Side-chain edits to a minibinder against an AbiV family protein

A binder for this site on the AbiV family abortive infection protein from Gammaproteobacteria faces a mixed chemical surface. Nonpolar and aromatic side chains lie among lysine, arginine and acidic residues, mostly on helices, so covering the greasy parts also means accommodating charges that prefer water. All structures and changes in binding described here are computational predictions, and none is an experimental observation.

The target sequence, which may represent one domain of the protein: MKFERYFQLIDFVEAEIHGIKGEVEGIGNKQSMSLHFLALDHARAIAILIDRKAFSSALALLRVLYESSIRGCWLKYCANEEQLELFIENDHLPKLKKLVKEVDHKMDFKGSLTSIHENDMECLCGFTHSGLTPMNANFDGKTYKNGYSIEQVEAALDFAVYYLRISFMELISYANNRDLETIFTKFETYLTK

The starting binder, a helical protein of 63 residues: MSDADREALRRAFERFEDLDPDDIGSPEALAEAMGSAAFYLMSETGLTLEEIYDAFRASRRRR

Backbone model:
Amino acid sequence: MKFERYFQLIDFVEAEIHGIKGEVEGIGNKQSMSLHFLALDHARAIAILIDRKAFSSALALLRVLYESSIRGCWLKYCANEEQLELFIENDHLPKLKKLVKEVDHKMDFKGSLTSIHENDMECLCGFTHSGLTPMNANFDGKTYKNGYSIEQVEAALDFAVYYLRISFMELISYANNRDLETIFTKFETYLTK
Amino acid sequence: MSDADREALRRAFERFEDLDPDDIGSPEALAEAMGSAAFYLMSETGLTLEEIYDAFRASRRRR
């Protein structure tokens, strides 16, 4: 996704989630909502960092955006009462690979989430840690510059938008007295340009 | 409504078979319960949320 379109999408998303009430029935729903708000906060932080040309830091947020979105879905749709109690009391969740598989099935992503997890996880981990990937991207052995290509950053934004879409739709589903079809249709217009 | 749309609805409602129809009294309540799955179903079928809700109610009549 082009940077300017991503910035416009973030502005739209923030305008639409403004005023969504945090009071929902069920502790799984409350925790899910909090994680989806956190995912959107990460998506906004990515926009700020890209605007300031802090690409390594922006790419490091991709993993936490992804994790927050998946965990939010899993707590609402997949966790049983015992698993919810373990999360609330002990901050315990199953491994992310298991959460991804269960969410993929429940929400009918047809293996897309599982494929992303298996194929992109090592790259996402490299962005999160101060490893060779971020170091090599910022220094070419003779000069310092942002070593990421525009194409790499644009591909990273496609990844961010994939999970942003999930979390935005989860939050908007709680909005009363709003035209959800119009909101969904407007969101989708940012994906096709 | 096409046969493909009926099948997509049937599959979605099977994955959400645990939804209590007594708790789902409006299109908005269905959207809250199904979340993003309701929106993806709208995109896949071209149906409105109200039409999906009517199909949900029909699928949940006593068996």

The starting design meets the target through helix 1, the end of helix 2, helix 3 and the beginning of helix 4, along with connecting loops. Every edit is to the binder. Each trial modifies the best design so far, called the incumbent, and is compared with it.

Trial 1 is Ala37Val+Leu49His. Ala37, in helix 3, only grazes target Met107, while Leu49, in helix 4, hydrogen-bonds through its backbone to target Glu181. The variant scores far below the incumbent and is dropped. It has no reliable modelled placement on the target. A branched valine could crowd the start of helix 3, or histidine could disturb the packing of helix 4, but the effects cannot be separated.

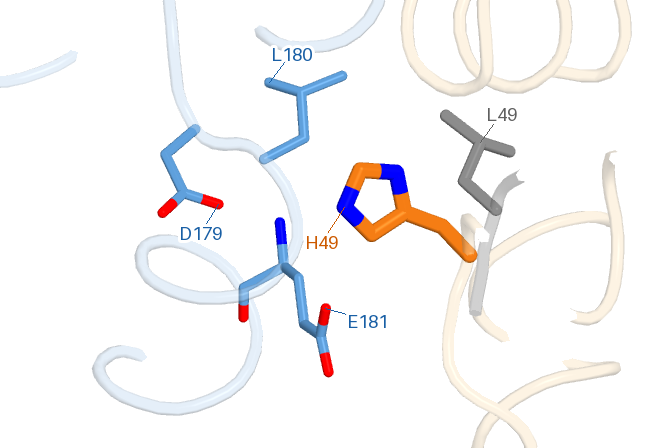
Leu49His near target Asp179, Leu180 and Glu181, with the old side chain in gray, the new one in orange and target residues in blue. Throughout, dashed lines are the polar contacts of just the one model drawn; a bond that most other predictions lack is treated as absent in the text.

Trial 2 makes the edit Phe39Leu in helix 3, where the phenyl ring rests against target Met169, Ile172, Ser173, Leu180 and Phe184. Leucine underperforms in silico, so Phe39 stays. The variant's position on the target is uncertain. Since leucine is also nonpolar, this patch probably needs the size or flat shape of the ring as well.

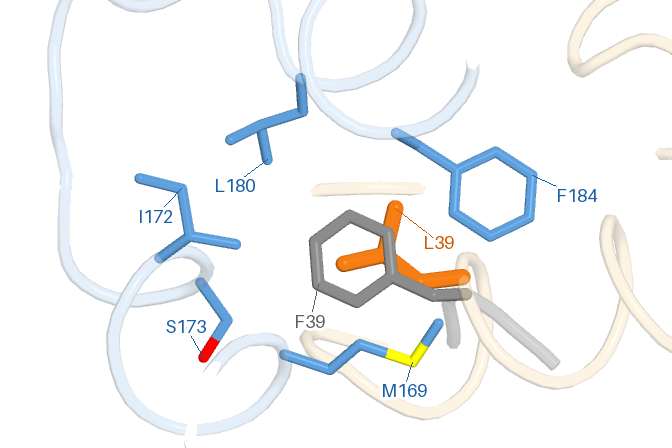
Phe39Leu with target Met169, Ile172, Ser173, Leu180 and Phe184.

In trial 3, Ser36Ile replaces the first residue of helix 3, which lies against target Glu170 and hydrogen-bonds to it through both backbone and side chain. The two designs score about level, and the incumbent is retained. Isoleucine keeps the backbone bond and adds packing with target Ile166 and Met169, perhaps offsetting the missing hydroxyl. Elsewhere, binder Arg11 loses its salt bridge to target Asp108, and binder Phe16 leaves target Lys106.

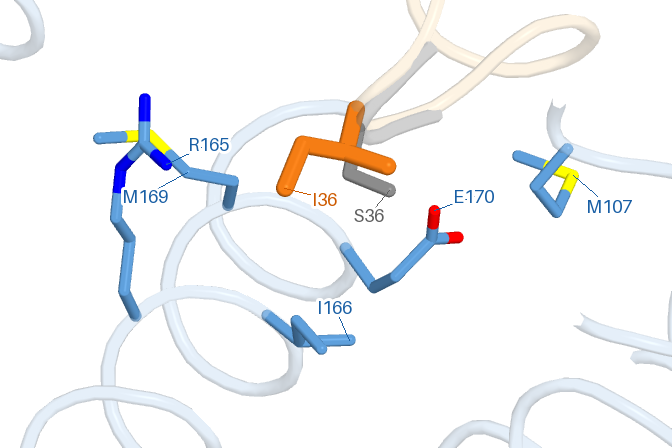
Ser36Ile beside target Ile166, Met169 and Glu170.

Trial 4 combines Phe16Asp+Met42Asn. Phe16, in helix 1, contacts target Tyr77, Lys106 and Met107, and Met42, in helix 3, leans on target Glu181. The pair is predicted to destabilize the complex severely and is discarded. No dependable binding arrangement emerges. Both edits exchange a large nonpolar group for a short polar one, which could weaken the interface, the binder's fold or both.

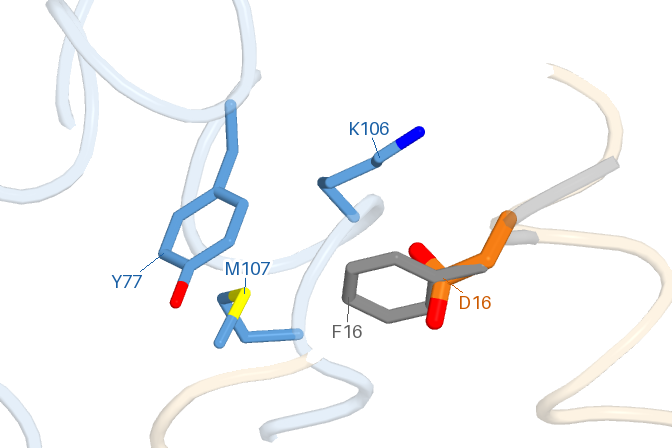
Phe16Asp overlaid on the incumbent's pose, with target Tyr77, Lys106 and Met107.

Trial 5 tests Glu32Gln in helix 2. The glutamate lies against target Tyr174 and makes a backbone hydrogen bond to target Lys76. Glutamine scores above the incumbent and is carried forward. It preserves both interactions, while binder Ser36 gains contact with target Met169 and binder Phe16 loses target Lys106. These shifts do not clearly explain the gain, although a neutral amide may be easier than a carboxylate to shield from water beside an aromatic ring.

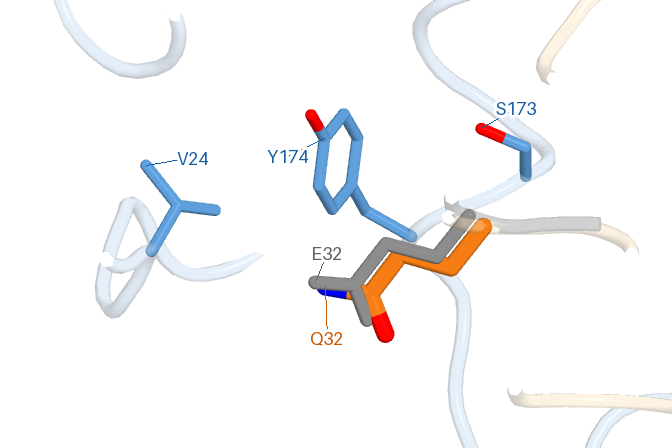
Glu32Gln near target Val24, Ser173 and Tyr174.

Trial 6 introduces Arg11Met+Gln32Met. Arg11, in helix 1, forms a salt bridge with target Asp108, though it also sits near the like charge of target Lys110. Gln32 contacts target Lys76 and Tyr174. This variant underperforms in silico and is set aside. Met32 retains the glutamine's contacts, whereas Met11 makes no lasting contact with the target. The lost salt bridge is the more visible explanation, but the edit at position 32 may contribute.

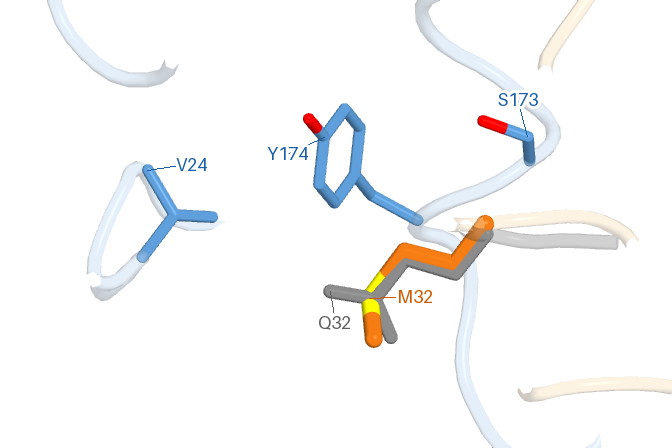
Gln32Met near target Val24, Ser173 and Tyr174.

Trial 7 pairs Phe16Ser+Ser36Asn. In the incumbent, Phe16 rests on target Tyr77, and Ser36 touches target Met169 and hydrogen-bonds to target Glu170. The result scores far below the incumbent and is not kept. Asn36 maintains the bonds to Glu170, reaches target Met107 and adds a hydrogen bond to the backbone of target Ile166. Ser16, however, has no persistent partner. Removal of the ring is therefore the likelier cause, though it is not tested alone.

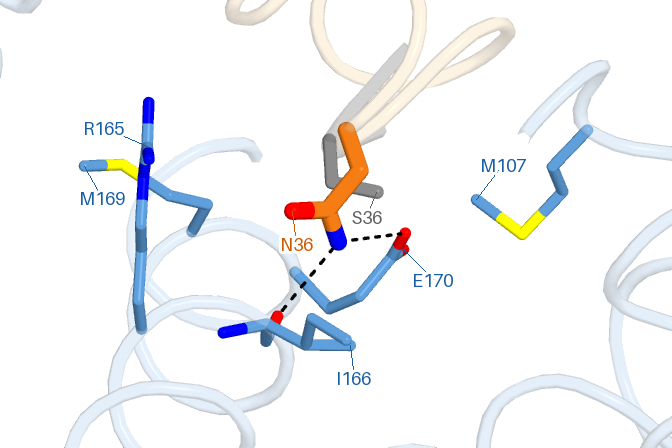
Ser36Asn among target Met107, Ile166, Met169 and Glu170.

Trial 8, Phe39Asp, changes the helix 3 ring that covers target Met169, Ile172, Ser173, Leu180 and Phe184. A large destabilization of the complex is predicted, and the incumbent stands. The variant cannot be placed with confidence. Aspartate would leave much of this patch uncovered and bring a charge into mostly nonpolar surroundings, consistent with a steeper penalty than that of leucine.

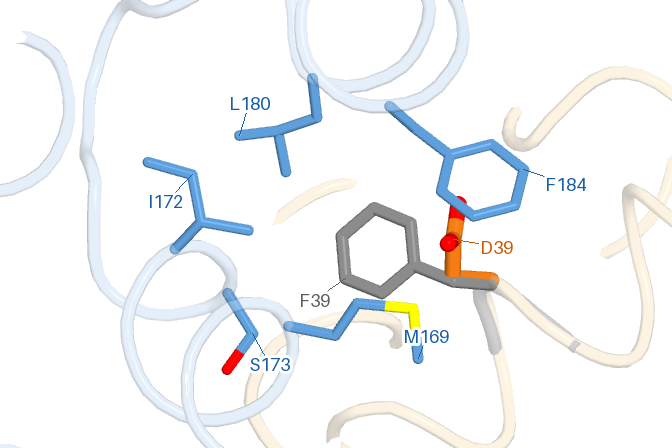
Phe39Asp superposed on the incumbent's pose, with target Met169, Ile172, Leu180 and Phe184.

Trial 9 examines the next residue with Tyr40Ala. The tyrosine lies against target Phe109, Arg165 and Met169. Alanine underperforms in silico by a wide margin and is rejected. Again the binding geometry is unresolved. Alanine suits a helix well, so the likely cost is the lost packing surface, which a methyl group cannot supply.

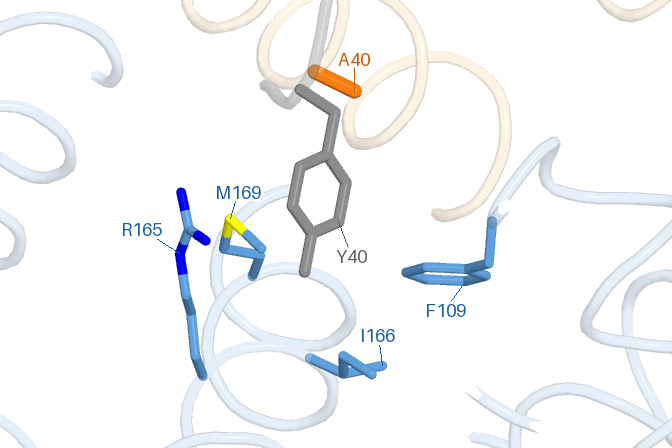
Tyr40Ala overlaid on the incumbent's pose, with target Phe109, Arg165, Ile166 and Met169.

In trial 10, Phe16Tyr adds a hydroxyl to the helix 1 ring that contacts target Tyr77. The variant scores far below the incumbent, and Phe16 remains. With no trustworthy model of this complex, the contacts offer no explanation. The hydroxyl may lack room or a hydrogen-bonding partner, at the interface or within the binder. Aromatic character alone appears insufficient here.

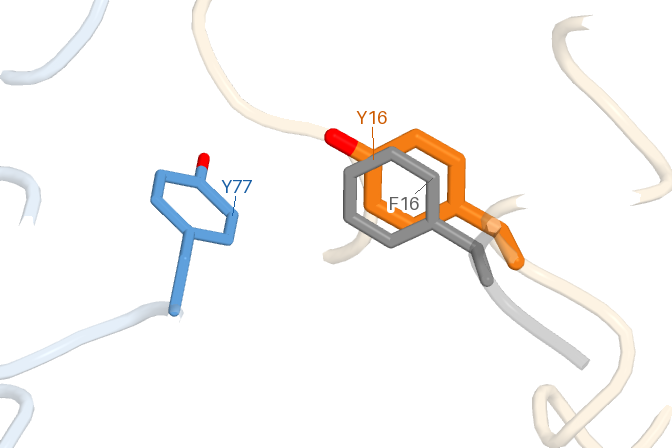
Phe16Tyr beside target Tyr77.

Trial 11 applies Ser36Val+Met42Pro, both in helix 3. Ser36 contacts target Met169 and hydrogen-bonds to target Glu170, while Met42 touches target Glu181. Together the edits are predicted to destabilize the complex greatly, and neither is kept. Val36 retains the backbone bond and touches target Ile166, but Pro42 has no stable contact. Binder Ser43 also leaves target Phe184, and the salt bridge from binder Arg11 disappears. Because isoleucine is tolerated at 36, suspicion falls on the proline, which lacks the amide hydrogen needed in the middle of a helix.

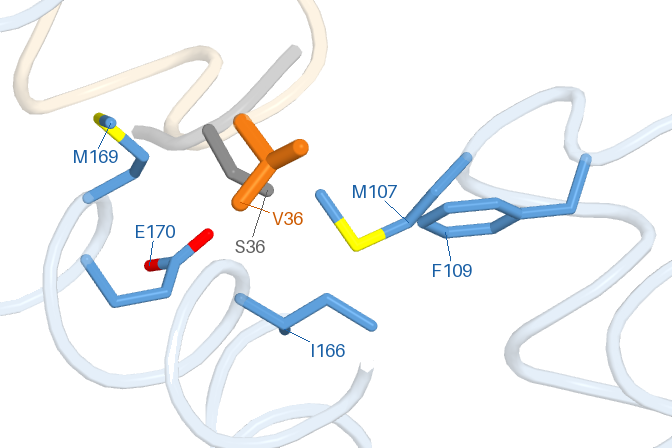
Ser36Val with target Met107, Ile166, Met169 and Glu170.

Trial 12 is Ala12Ile, at a helix 1 position with no consistent target contact. It outperforms the incumbent in silico and takes its place. Ile12 packs against target Asp108, as binder Arg11 now does, while binder Arg15 reaches target His105 and Phe16 regains target Lys106. Binder Ser36 and Phe39 give up contact with target Met169 and Ser173, respectively. The larger side chain plausibly fills a gap and seats helix 1 more closely against the loop bearing Asp108.

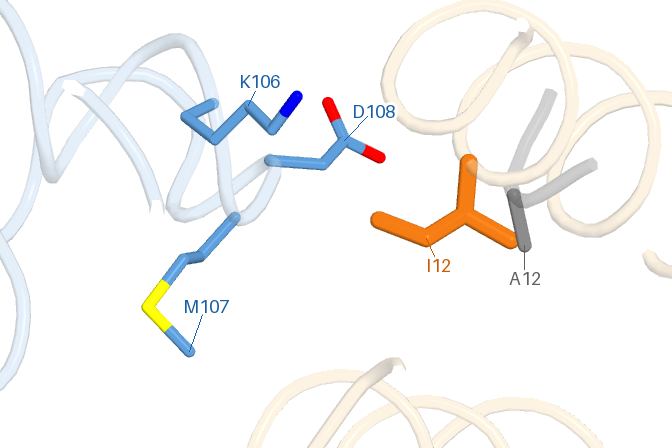
Ala12Ile near target Lys106, Met107 and Asp108.

Trial 13 makes the edit Leu49Met in helix 4, where leucine currently rests against target Glu181. Methionine scores below the incumbent, so leucine is retained. Met49 bonds to Glu181 through its backbone in place of that packing, and binder Gln32 gains a hydrogen bond to target Asn176. However, binder Met42 leaves target Phe184, and Arg11 packs less closely on target Asp108. The mixed changes give no clear cause, though flexible methionine may brace this corner less well.

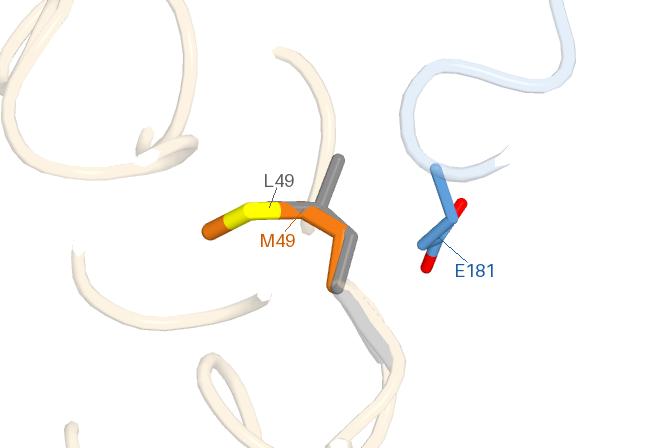
Leu49Met beside target Glu181, with the old binder superposed on the new pose.

Trial 14 combines Gln32Glu+Ala37Pro. Gln32 contacts target Tyr174 and bonds through its backbone to target Lys76, and Ala37 now packs against target Met107. The combination is predicted to destabilize the complex and is dropped. Glu32 keeps Tyr174 and hydrogen-bonds to target Asn176 but loses Lys76. Pro37 still meets Met107, and binder Gly35 loses its backbone bond to target Tyr77. Given trial 5, the restored charge is a plausible cause, leaving the proline's effect open.

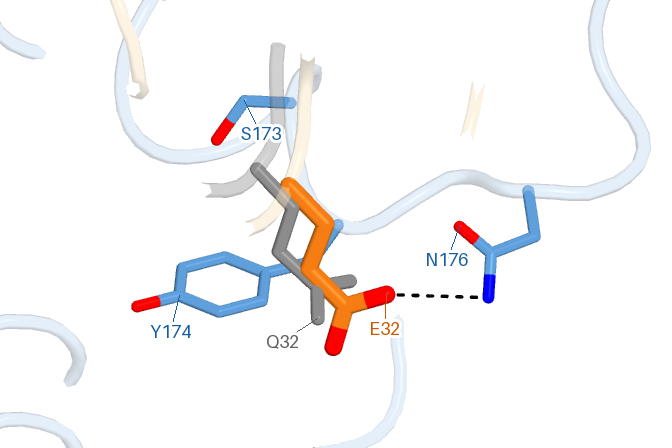
Gln32Glu near target Ser173, Tyr174 and Asn176.

Trial 15 tests Ala37Pro+Tyr40Phe. Ala37 touches target Met107, while Tyr40 lies against target Phe109, Arg165 and Ile166 and hydrogen-bonds to Arg165. This variant scores above the incumbent, and both edits are carried forward. Pro37 and Phe40 preserve the packing, and binder Ser36 and Phe39 recover target Met169 and Ser173, respectively. The hydrogen bond to Arg165 goes, as do the backbone bonds from binder Gln32 and Gly35, so these appear dispensable. Proline fits the first turn of a helix and may stiffen it, while phenylalanine has no hydroxyl to remove from water. Neither edit can be credited alone.

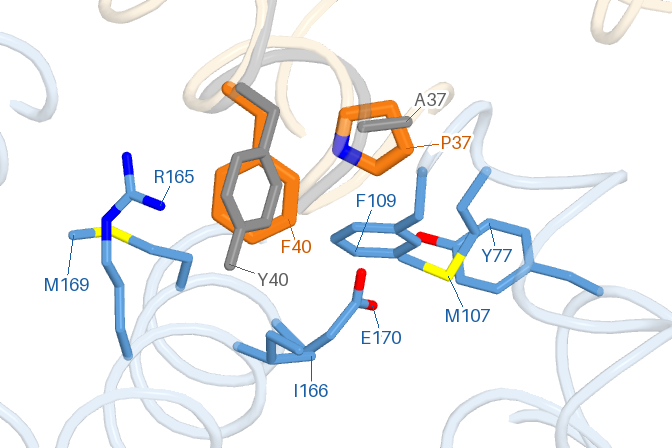
Ala37Pro+Tyr40Phe with target Tyr77, Met107, Phe109, Arg165 and Ile166.

In trial 16, Phe39Gln replaces the ring now contacting target Met169, Ser173, Leu180 and Phe184. Glutamine greatly underperforms in silico and is not adopted. It reaches Met169 and Phe184 but misses Ser173 and Leu180, and binder Ile12 separates from target Asp108. Taken with leucine and aspartate, this suggests that smaller side chains cover the patch poorly and that polarity adds to the cost.

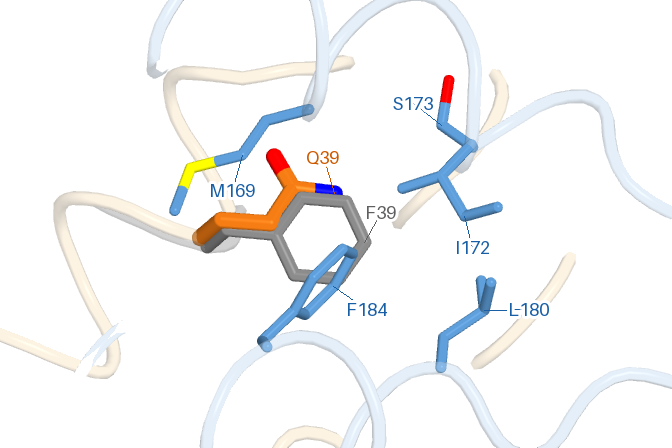
Phe39Gln among target Met169, Ser173, Leu180 and Phe184.

Trial 17 is Ala31Val+Phe40Trp. Ala31, in helix 2, just brushes target Ser173 and Leu180, and Phe40 lies against target Phe109, Arg165 and Ile166. The pair is predicted to stabilize the complex and becomes the incumbent. Val31 packs properly against Ser173 and Leu180, while Trp40 keeps the earlier contacts and extends to target Met169. Binder Ser36 also gains a backbone bond to target Tyr77, and Leu49 packs against target Glu181. Both larger side chains probably fill spare space around the Phe39 patch, although their separate contributions are unknown.

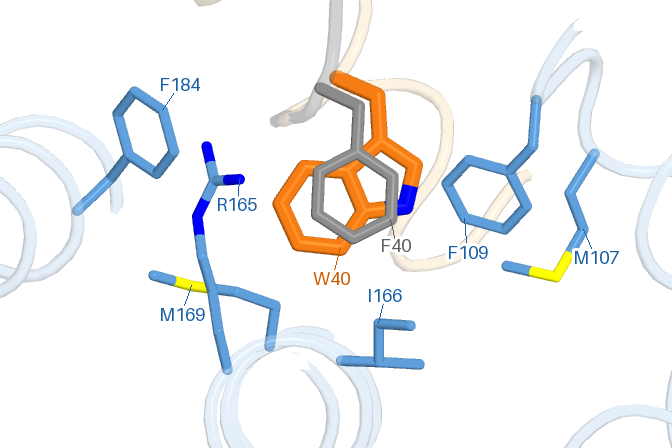
Phe40Trp with target Phe109, Arg165, Ile166 and Met169.

The design from trial 17 is the best overall. It scores far above the starting binder, has a confidently predicted interface, and differs from the start by Ala12Ile+Ala31Val+Glu32Gln+Ala37Pro+Tyr40Trp.

The final sequence: MSDADREALRRIFERFEDLDPDDIGSPEALVQAMGSPAFWLMSETGLTLEEIYDAFRASRRRR

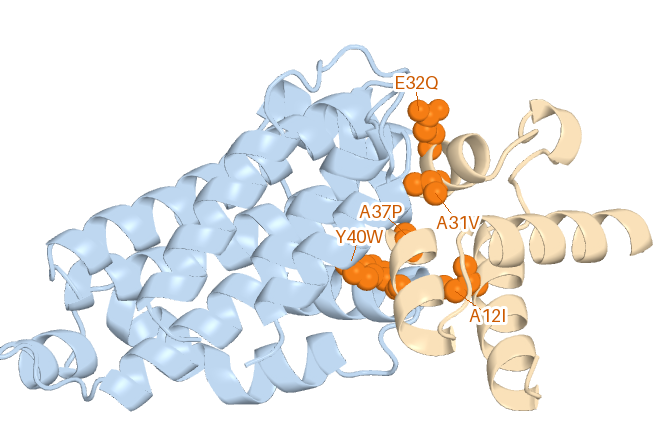
The whole final complex, with the target in pale blue, the binder in pale orange and side chains that differ from the start as orange spheres.

Against this target, the predictions favor an interface built around neighboring aromatic residues on binder helix 3. Position 39 calls for phenylalanine over target Met169, Ser173, Leu180 and Phe184. Position 40 calls for a large ring against target Phe109, Arg165 and Ile166, with tryptophan in the best design. Val31 and Pro37 fit around this core, although each was adopted alongside another edit. Position 36 accepts serine or isoleucine, both of which maintain the backbone bond to target Glu170.

On helix 1, the predictions favor phenylalanine at 16 against target Tyr77 and the nonpolar bulk of isoleucine at 12 against target Asp108, with Arg11 and Arg15 supplying salt bridges to that aspartate. Neutral glutamine is preferred to glutamate at 32, and leucine to methionine at 49, beside target Glu181. The changes to avoid are smaller or polar side chains at 39, removal of the ring at 40 and even an added hydroxyl at 16. On the weaker evidence of paired edits, it is also prudent to keep Arg11 and to avoid proline or a short polar residue in place of Met42.